Substitutions in a minibinder against TsaE

The target is the tRNA threonylcarbamoyladenosine biosynthesis protein TsaE.

Target sequence: MTMQWRLADEDRQVALGEALGRALAGQGSVYLEGELGAGKTTLTRGILRAHGHQGAVKSPTYTLVEPYELGEVRVHHFDLYRLGDPEELEFIGGRDLLGEAALCVIEWPERGRGWLPEPDVRVQLYLDEPGRVAVLHAGTDHGRRVLECLAAGMPAQDDHPASRHDGRGKDMAGKDEQDS

Starting binder: MLSEGEIDRKRELLIRGLERIYTRLEKIAFRVRYNKDPLSPKNRKIIIRNLEIVLKQLEKLIEFIKQ

The predicted pose of the binder on its target:
Amino acid sequence: MTMQWRLADEDRQVALGEALGRALAGQGSVYLEGELGAGKTTLTRGILRAHGHQGAVKSPTYTLVEPYELGEVRVHHFDLYRLGDPEELEFIGGRDLLGEAALCVIEWPERGRGWLPEPDVRVQLYLDEPGRVAVLHAGTDHGRRVLECLAAGMPAQDDHPASRHDGRGKDMAGKDEQDS
Amino acid sequence: MLSEGEIDRKRELLIRGLERIYTRLEKIAFRVRYNKDPLSPKNRKIIIRNLEIVLKQLEKLIEFIKQ
């Protein structure tokens, strides 16, 4: 199951994060993929806002994980950009952190390939200046239910993929009414 | 019976593990030093959770060294 959102600006990125956070309802795993500056931490801020976090959100590049205690909800925000060897995840207690009844948001999950399990939801963020495109994939039955809930609250673009034109075409692109 | 390559890899893992603990401890200390009320209920929860993470990291490093 795959769904897509066009995000015209940062406010839309945060809004998608908030809707995704509500759909996750304090449980599950989300992998965030995209180039540096693609908006992974901005989306994380939205997810955390959905659970009541009001402060700044910085990616935990050096500690690899930042915990949040938000009422009855526990969130673990990972950033694996500086991960050298996937076994380092064992040394931070990563199995315990991922195995808890918690919400895990993981930036740069590709750095943990070979160690990380399949996520409930995988998010791919693409630049589409001045905005972004978010492509979300369900990896589990829970992920599928999360995406269905998300789409009910924040309608996805109907750009179903049988032979999907990348919605970042030039209408975004070259045809100015845009095949976004 | 470890090869030199394996010794070097284990050395690097141990050093990086210690560095991540040290960095988390510094972050905790910074929160305590510069927060107006570091022992408020909210701050207590987050400080305790970070200390729990440090405890797990230490446990894993000890297990690694015992191998």
């Amino acid at each position: 199951m795959t769904m897509q959102w066009r995000l015209a600006d940062e406010d839309r990125q945060v809004a998608l994060g908030e809707a995704l956070g509500r759909a996750l309802a304090g449980q599950g795993s989300v992998y965030l993929e995209g180039e540096l500056g693609a908006g992974k931490t901005t989306l994380t801020r939205g997810i955390l806002r959905a659970h009541g976090h009001q402060g700044a959100v910085k990616s935990p590049t050096y500690t690899l994980v930042e915990p949040y205690e938000l009422g009855e909800v526990r969130v673990h925000h990972f950033d694996l950009y500086r991960l050298g060897d996937p076994e380092e995840l064992e040394f931070i207690g990563g199995r315990d952190l991922l195995g808890e009844a918690a919400l895990c948001v993981i930036e740069w999950p590709e750095r943990g390939r070979g160690w990380l399990p399949e996520p409930d939801v995988r998010v791919q963020l693409y630049l589409d200046e001045p905005g972004r495109v978010a492509v979300l994939h369900a990896g589990t039955d829970h992920g599928r239910r999360v995406l269905e809930c998300l789409a009910a609250g924040m309608p996805a673009q109907d750009d179903h993929p049988a032979s999907r034109h990348d919605g970042r075409g030039k209408d975004m692109a070259g045809k100015d009414e845009q095949d976004s | 019976m470890l090869s030199e390559g394996e010794i070097d890899r284990k050395r690097e893992l141990l050093i990086r593990g210690l560095e991540r603990i040290y960095t988390r401890l510094e972050k905790i200390a910074f929160r305590v030093r510069y927060n107006k009320d570091p022992l408020s209920p909210k701050n207590r929860k987050i400080i305790i959770r970070n200390l729990e993470i440090v405890l797990k990291q230490l446990e894993k490093l000890i297990e690694f060294i015992k191998q």

Every structure and binding outcome we discuss is computed rather than measured.

1. We begin with F64V. The binder's Phe64, on helix 2, rests against the target's Phe91. F64V is predicted to weaken binding relative to the parent, meaning the best design so far. The mutant cannot be placed reliably on the target, perhaps because valine is too short to cover Phe91. We keep the parent.

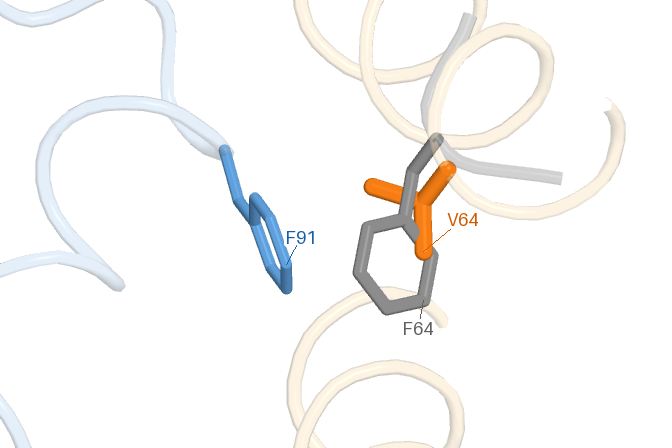
F64V beside target Phe91, with the old side chain gray, the new one orange and the target blue. These views use one predicted model apiece and draw its polar contacts as dashes; the text goes by what most predictions agree on, which may be fewer bonds.

2. F64Y adds a hydroxyl to that same ring facing target Phe91. The predicted verdict is improved binding, and this mutant becomes the parent. Tyr64 still meets Phe91, while binder Leu13 and Lys56 gain packing against target Glu88 and Asp96, respectively. An aromatic ring seems to suit the site, though no contact explains the hydroxyl's benefit.

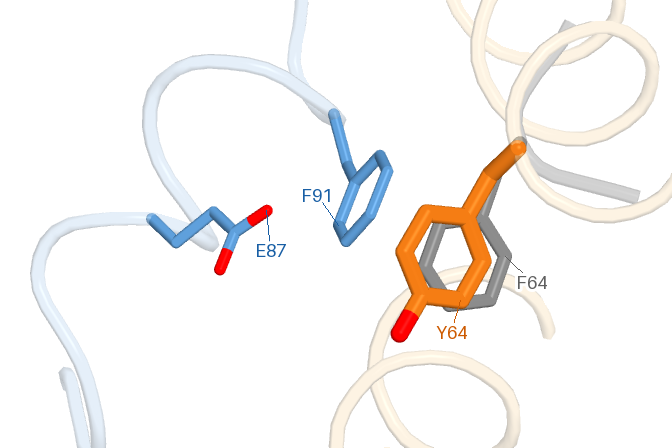
F64Y with target Glu87 and Phe91.

3. K60Y replaces a helix 2 lysine that also leans on target Phe91. When we evaluate binding, the substitution is predicted to hurt, so Lys60 stays. Tyr60 touches target Glu90 as well as Phe91, but a bulky, neutral ring may be a poor match for this acidic edge.

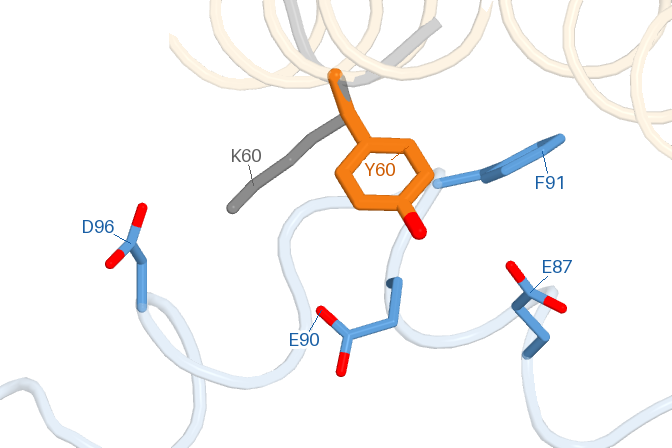
K60Y with target Glu87, Glu90, Phe91 and Asp96.

4. K56R changes the helix 2 lysine that lies against target Asp96 and forms a salt bridge with it. It is predicted to weaken binding greatly, and we set it aside. Arg56 keeps the bridge without the packing, and binder Leu13 loses contact with target Glu87 and Glu88. Preserving the charge is apparently not enough here.

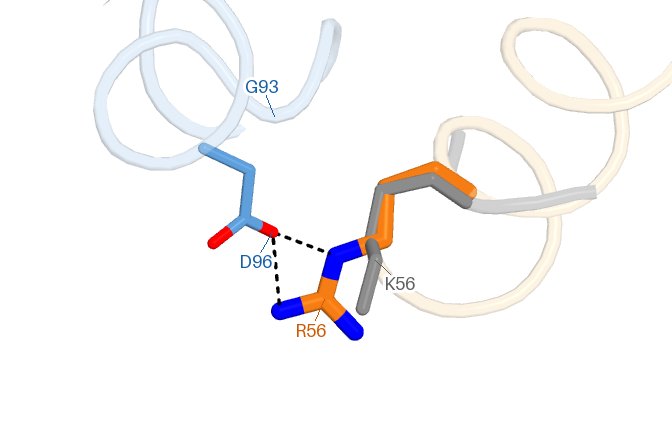
K56R with target Gly93 and Asp96.

5. R20P+R24E takes us to helix 1. Binder Arg20 touches target Leu64 and pairs with Glu88, while binder Arg24 touches target Thr63 and hydrogen-bonds to the Val65 backbone. The computed verdict is much worse binding, and the parent stands. No dependable bound structure emerges. Proline may disrupt the helix, and glutamate may be repelled by the acidic surface, but we cannot separate the two.

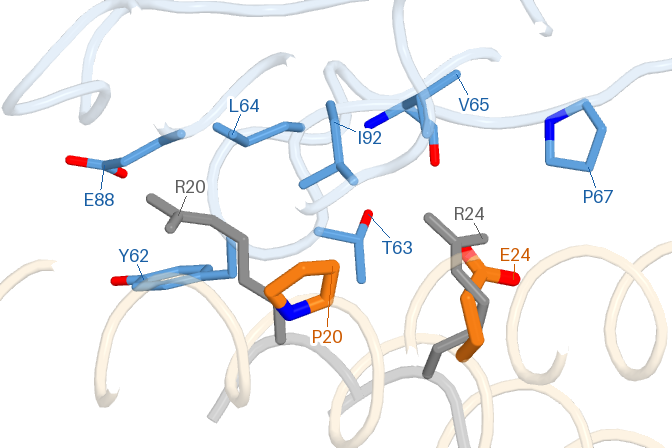
R20P+R24E laid onto the parent's pose, with target Tyr62, Thr63, Leu64, Val65 and Glu88.

6. T23L enlarges a helix 1 threonine that sits against target Thr63. On evaluation, it is predicted to hurt binding badly, so we retain Thr23. The mutant's placement is uncertain; possibly leucine is too large to fit beside this target loop.

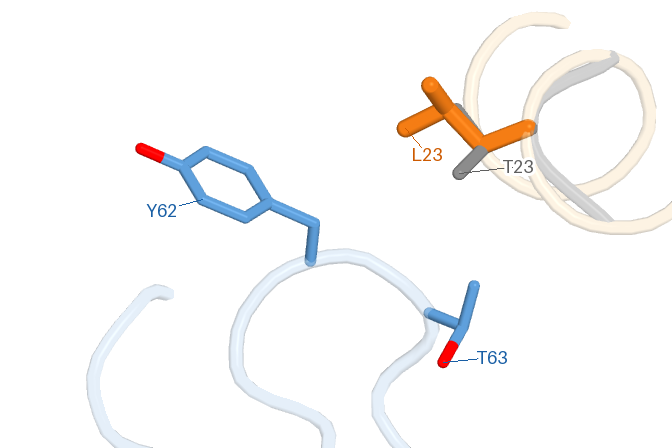
T23L with target Tyr62 and Thr63.

7. R16A+R24N removes two helix 1 arginines: Arg16, salt-bridged to target Glu88, and Arg24, which reaches target Thr63 and the Val65 backbone. The pair is expected to weaken binding sharply and is dropped. Again we get no trustworthy complex. The shorter side chains probably cannot reach those partners, though either substitution could be responsible.

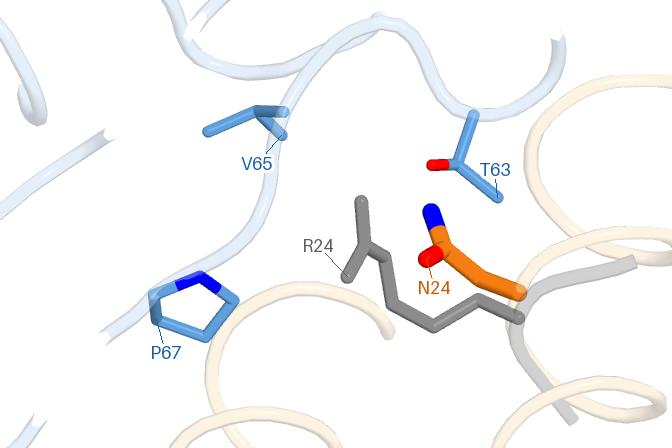
R24N with target Thr63, Val65 and Pro67.

8. R20L+Q57Y alters both helices. Binder Arg20 contacts target Leu64 and Glu88, and binder Gln57 lies against target Ile92, hydrogen-bonding to its backbone. The modelled verdict is far poorer binding, leaving the parent in place. Leu20 meets target Thr63, Leu64 and Ile92, and Tyr57 still touches Ile92, but the Glu88 salt bridge and the hydrogen bond are gone. Hydrophobic contact seemingly fails to repay those polar losses.

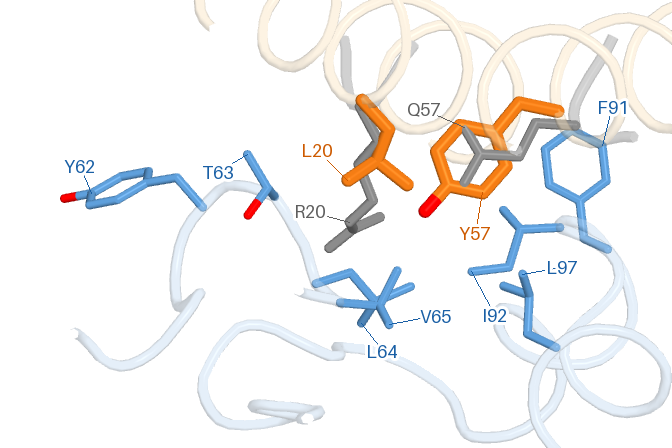
R20L+Q57Y with target Thr63, Leu64, Phe91, Ile92 and Leu97.

9. G17A adds a methyl group at a helix 1 position with no lasting target contact. Evaluation predicts that it helps binding, and we carry it forward. Ala17 now reaches target Phe91, although binder Leu13 loses touch with target Glu88. The methyl plausibly fills a small gap, and alanine also favors a helix more than glycine does.

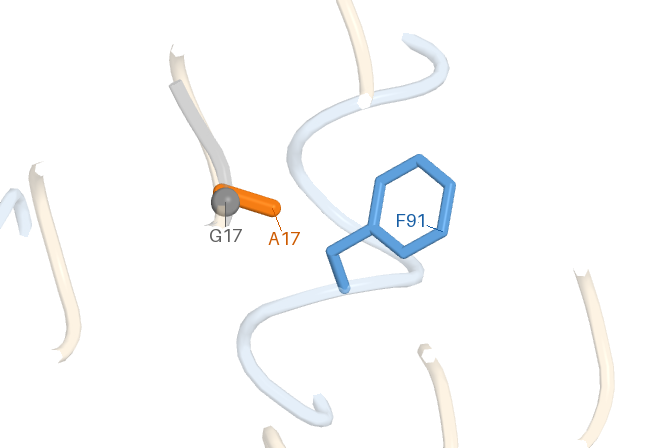
G17A with target Phe91.

10. Y64L exchanges the binder's ring against target Phe91 for a branched aliphatic side chain. It is predicted to weaken binding, so Tyr64 remains. Leu64 still touches Phe91, but binder Ala17 no longer does. Taken with the valine result, this suggests that position 64 benefits from an aromatic ring.

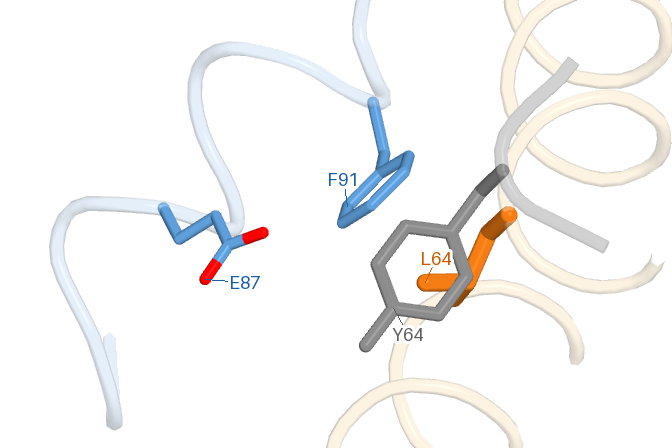
Y64L with target Glu87 and Phe91.

11. R9L replaces the helix 1 arginine that forms salt bridges with target Asp85 and Glu87. The predicted verdict is much worse binding, and we keep Arg9. Leu9 finds no consistent partner, and binder Leu13 also loses both acidic residues. A positive charge probably holds this end of the helix against the target.

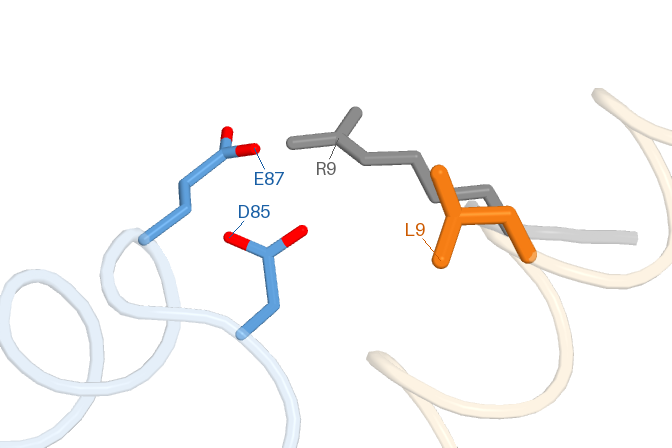
R9L with target Asp85 and Glu87.

12. L61V shortens another helix 2 residue that touches target Phe91. When binding is computed, the substitution helps, giving us a new parent. Val61 keeps the same partner and nothing else shifts, so the contacts do not explain the gain.

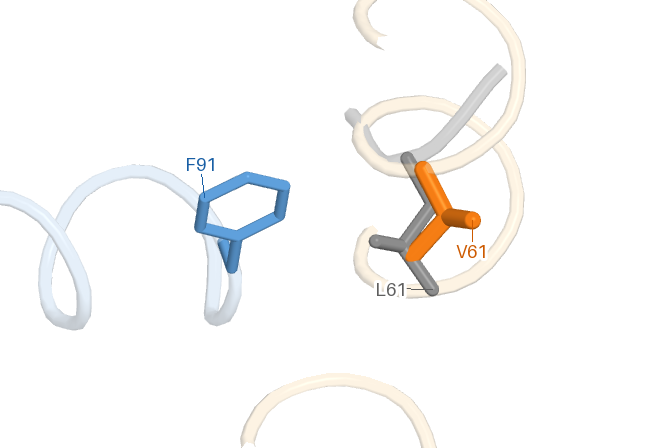
L61V with target Phe91.

13. M1G+K56L changes the binder's Met1, in a terminal loop without stable target contact, and Lys56, salt-bridged to target Asp96. Together they are predicted to strengthen binding, and both enter the parent. Gly1 remains unengaged, while Leu56 nestles against target Gly93, Asp96 and Leu97. Binder Lys60 takes over the Asp96 bridge, and binder Lys45 gains a hydrogen bond to the target's Gly71 backbone. Leucine's packing is a plausible cause, but neither substitution is tested alone.

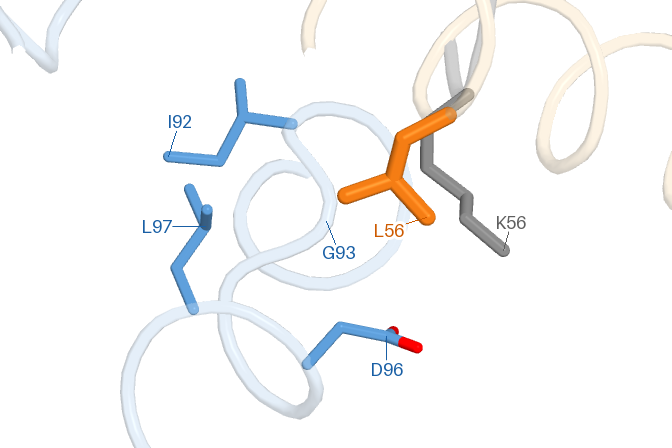
K56L with target Ile92, Gly93, Asp96 and Leu97.

14. K60Q neutralizes the lysine that now pairs with target Asp96 and touches Phe91 and Gly93. The computed verdict is roughly steady binding, so the parent stays. Gln60 lacks the salt bridge and settles against target Glu90 and Phe91, suggesting that this bridge is dispensable.

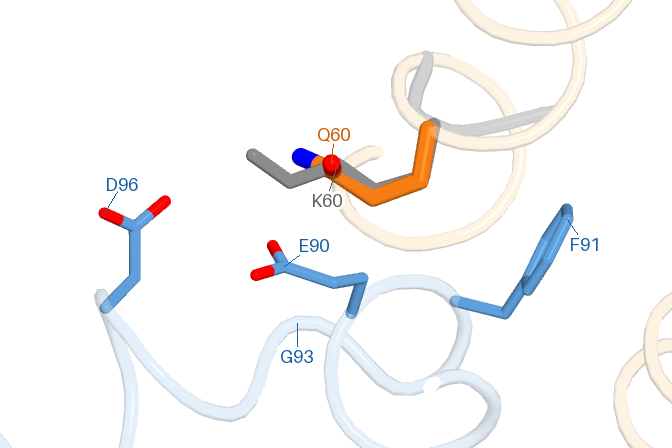
K60Q with target Glu90, Phe91, Gly93 and Asp96.

15. In R20K+L56A, we replace binder Arg20, which engages target Leu64, Glu88 and the Tyr62 backbone, and binder Leu56, which covers target Gly93, Asp96 and Leu97. Evaluation predicts that this hurts binding severely, and neither is kept. Lys20 retains Leu64 and the Glu88 bridge but loses the backbone hydrogen bond, while Ala56 makes no persistent contact. Either loss could account for the drop.

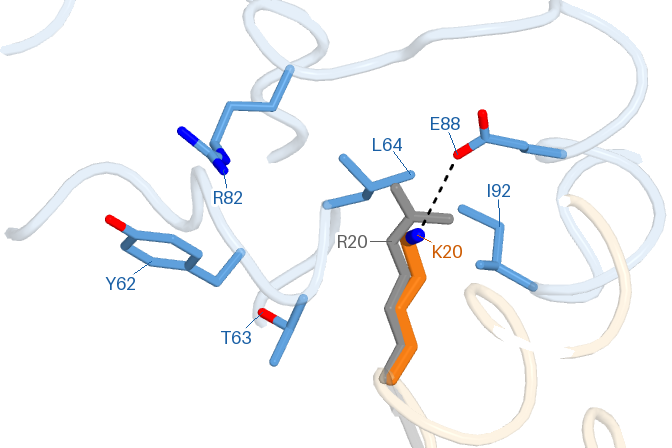
R20K with target Tyr62, Leu64 and Glu88.

16. R9K+K60N changes two salt-bridging binder residues: Arg9, paired with target Asp85 and Glu87, and Lys60, paired with target Asp96. The combination is expected to leave binding about as it is, and the parent is unchanged. Lys9 bridges only to Asp85, while Asn60 touches target Phe91 and hydrogen-bonds to the Glu90 backbone. Unlike leucine, lysine keeps a charge at position 9, which may be sufficient.

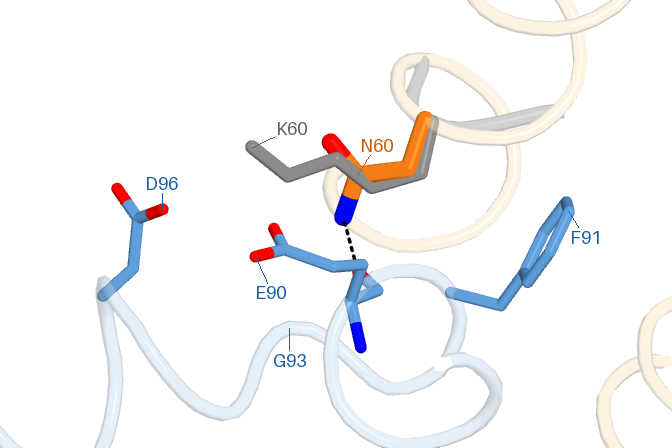
K60N with target Glu90, Phe91, Gly93 and Asp96.

17. R20Q+I53V revisits binder Arg20, with its target partners Tyr62, Leu64 and Glu88, and trims Ile53, a helix 2 residue against target Pro67. The predicted verdict is far weaker binding, so we discard the pair. Gln20 keeps the Tyr62 and Leu64 contacts, and Val53 still meets Pro67. The Glu88 bridge disappears, as does binder Lys45's hydrogen bond to target Gly71. The lost charge is a likely contributor, although valine may share the blame.

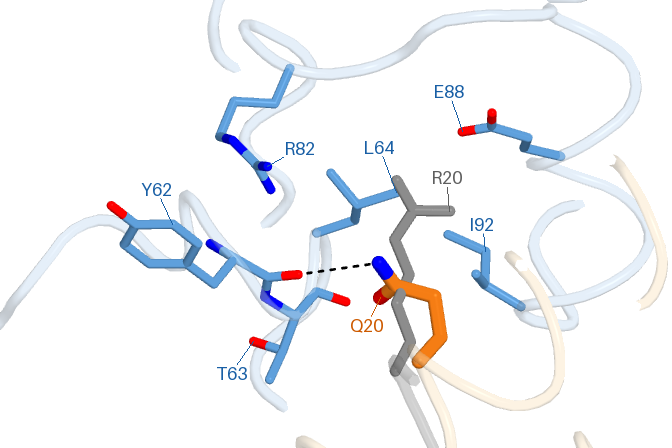
R20Q with target Tyr62, Leu64 and Glu88.

18. K60L puts a hydrophobic side chain where lysine contacts target Phe91, Gly93 and Asp96. In the modelled evaluation it neither helps nor hurts binding appreciably, and Lys60 stays. Leu60 only grazes target Glu90, Phe91 and Gly93, and binder Leu56 loses target Leu97. Position 60 seems tolerant, with tyrosine the exception among the residues tried.

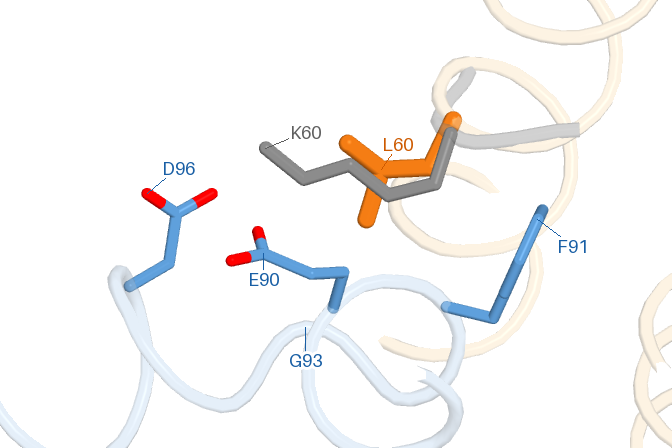
K60L with target Glu90, Phe91, Gly93 and Asp96.

The best design overall carries M1G+G17A+K56L+L61V+F64Y. Its interface is modelled with confidence, and it is predicted to bind far better than the starting binder.

Final binder: GLSEGEIDRKRELLIRALERIYTRLEKIAFRVRYNKDPLSPKNRKIIIRNLEIVLLQLEKVIEYIKQ

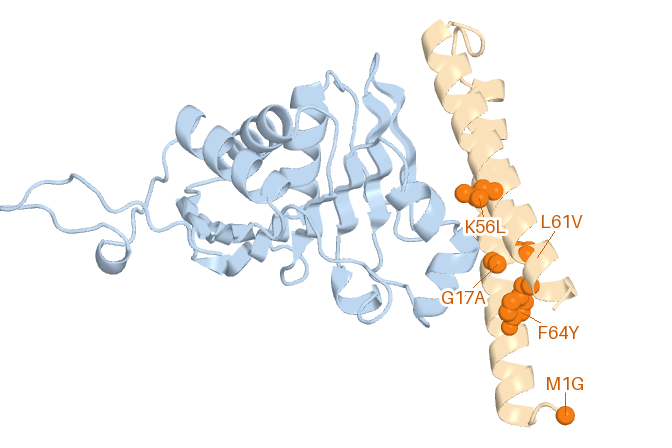
The final complex, with the target pale blue, the binder pale orange and side chains that differ from the start as orange spheres.

So what does TsaE want from a binder? The predictions favor a hydrophobic cluster around the target's Phe91, built from binder Leu13, a small Ala17, Val61 and an aromatic residue at 64, preferably tyrosine. Nearby, they favor leucine at 56 against target Gly93, Asp96 and Leu97, although that evidence comes from paired substitutions.

Along helix 1, they favor long, positive side chains: arginine or perhaps lysine at 9 for target Asp85 and Glu87, and arginines at 16, 20 and 24 for target Glu88 and the backbone of Tyr62 and Val65. Every mutant lacking one of those three arginines is predicted to fare far worse, though each carries two substitutions. On helix 2, binder Ile46, Arg49, Asn50 and Ile53 gather around target Pro67, a patch that remains largely untested.

Binder position 60 appears to accept several side chains. The predictions argue against tyrosine there, against leucine at 9 or 23, against arginine at 56, and against giving up the ring at 64.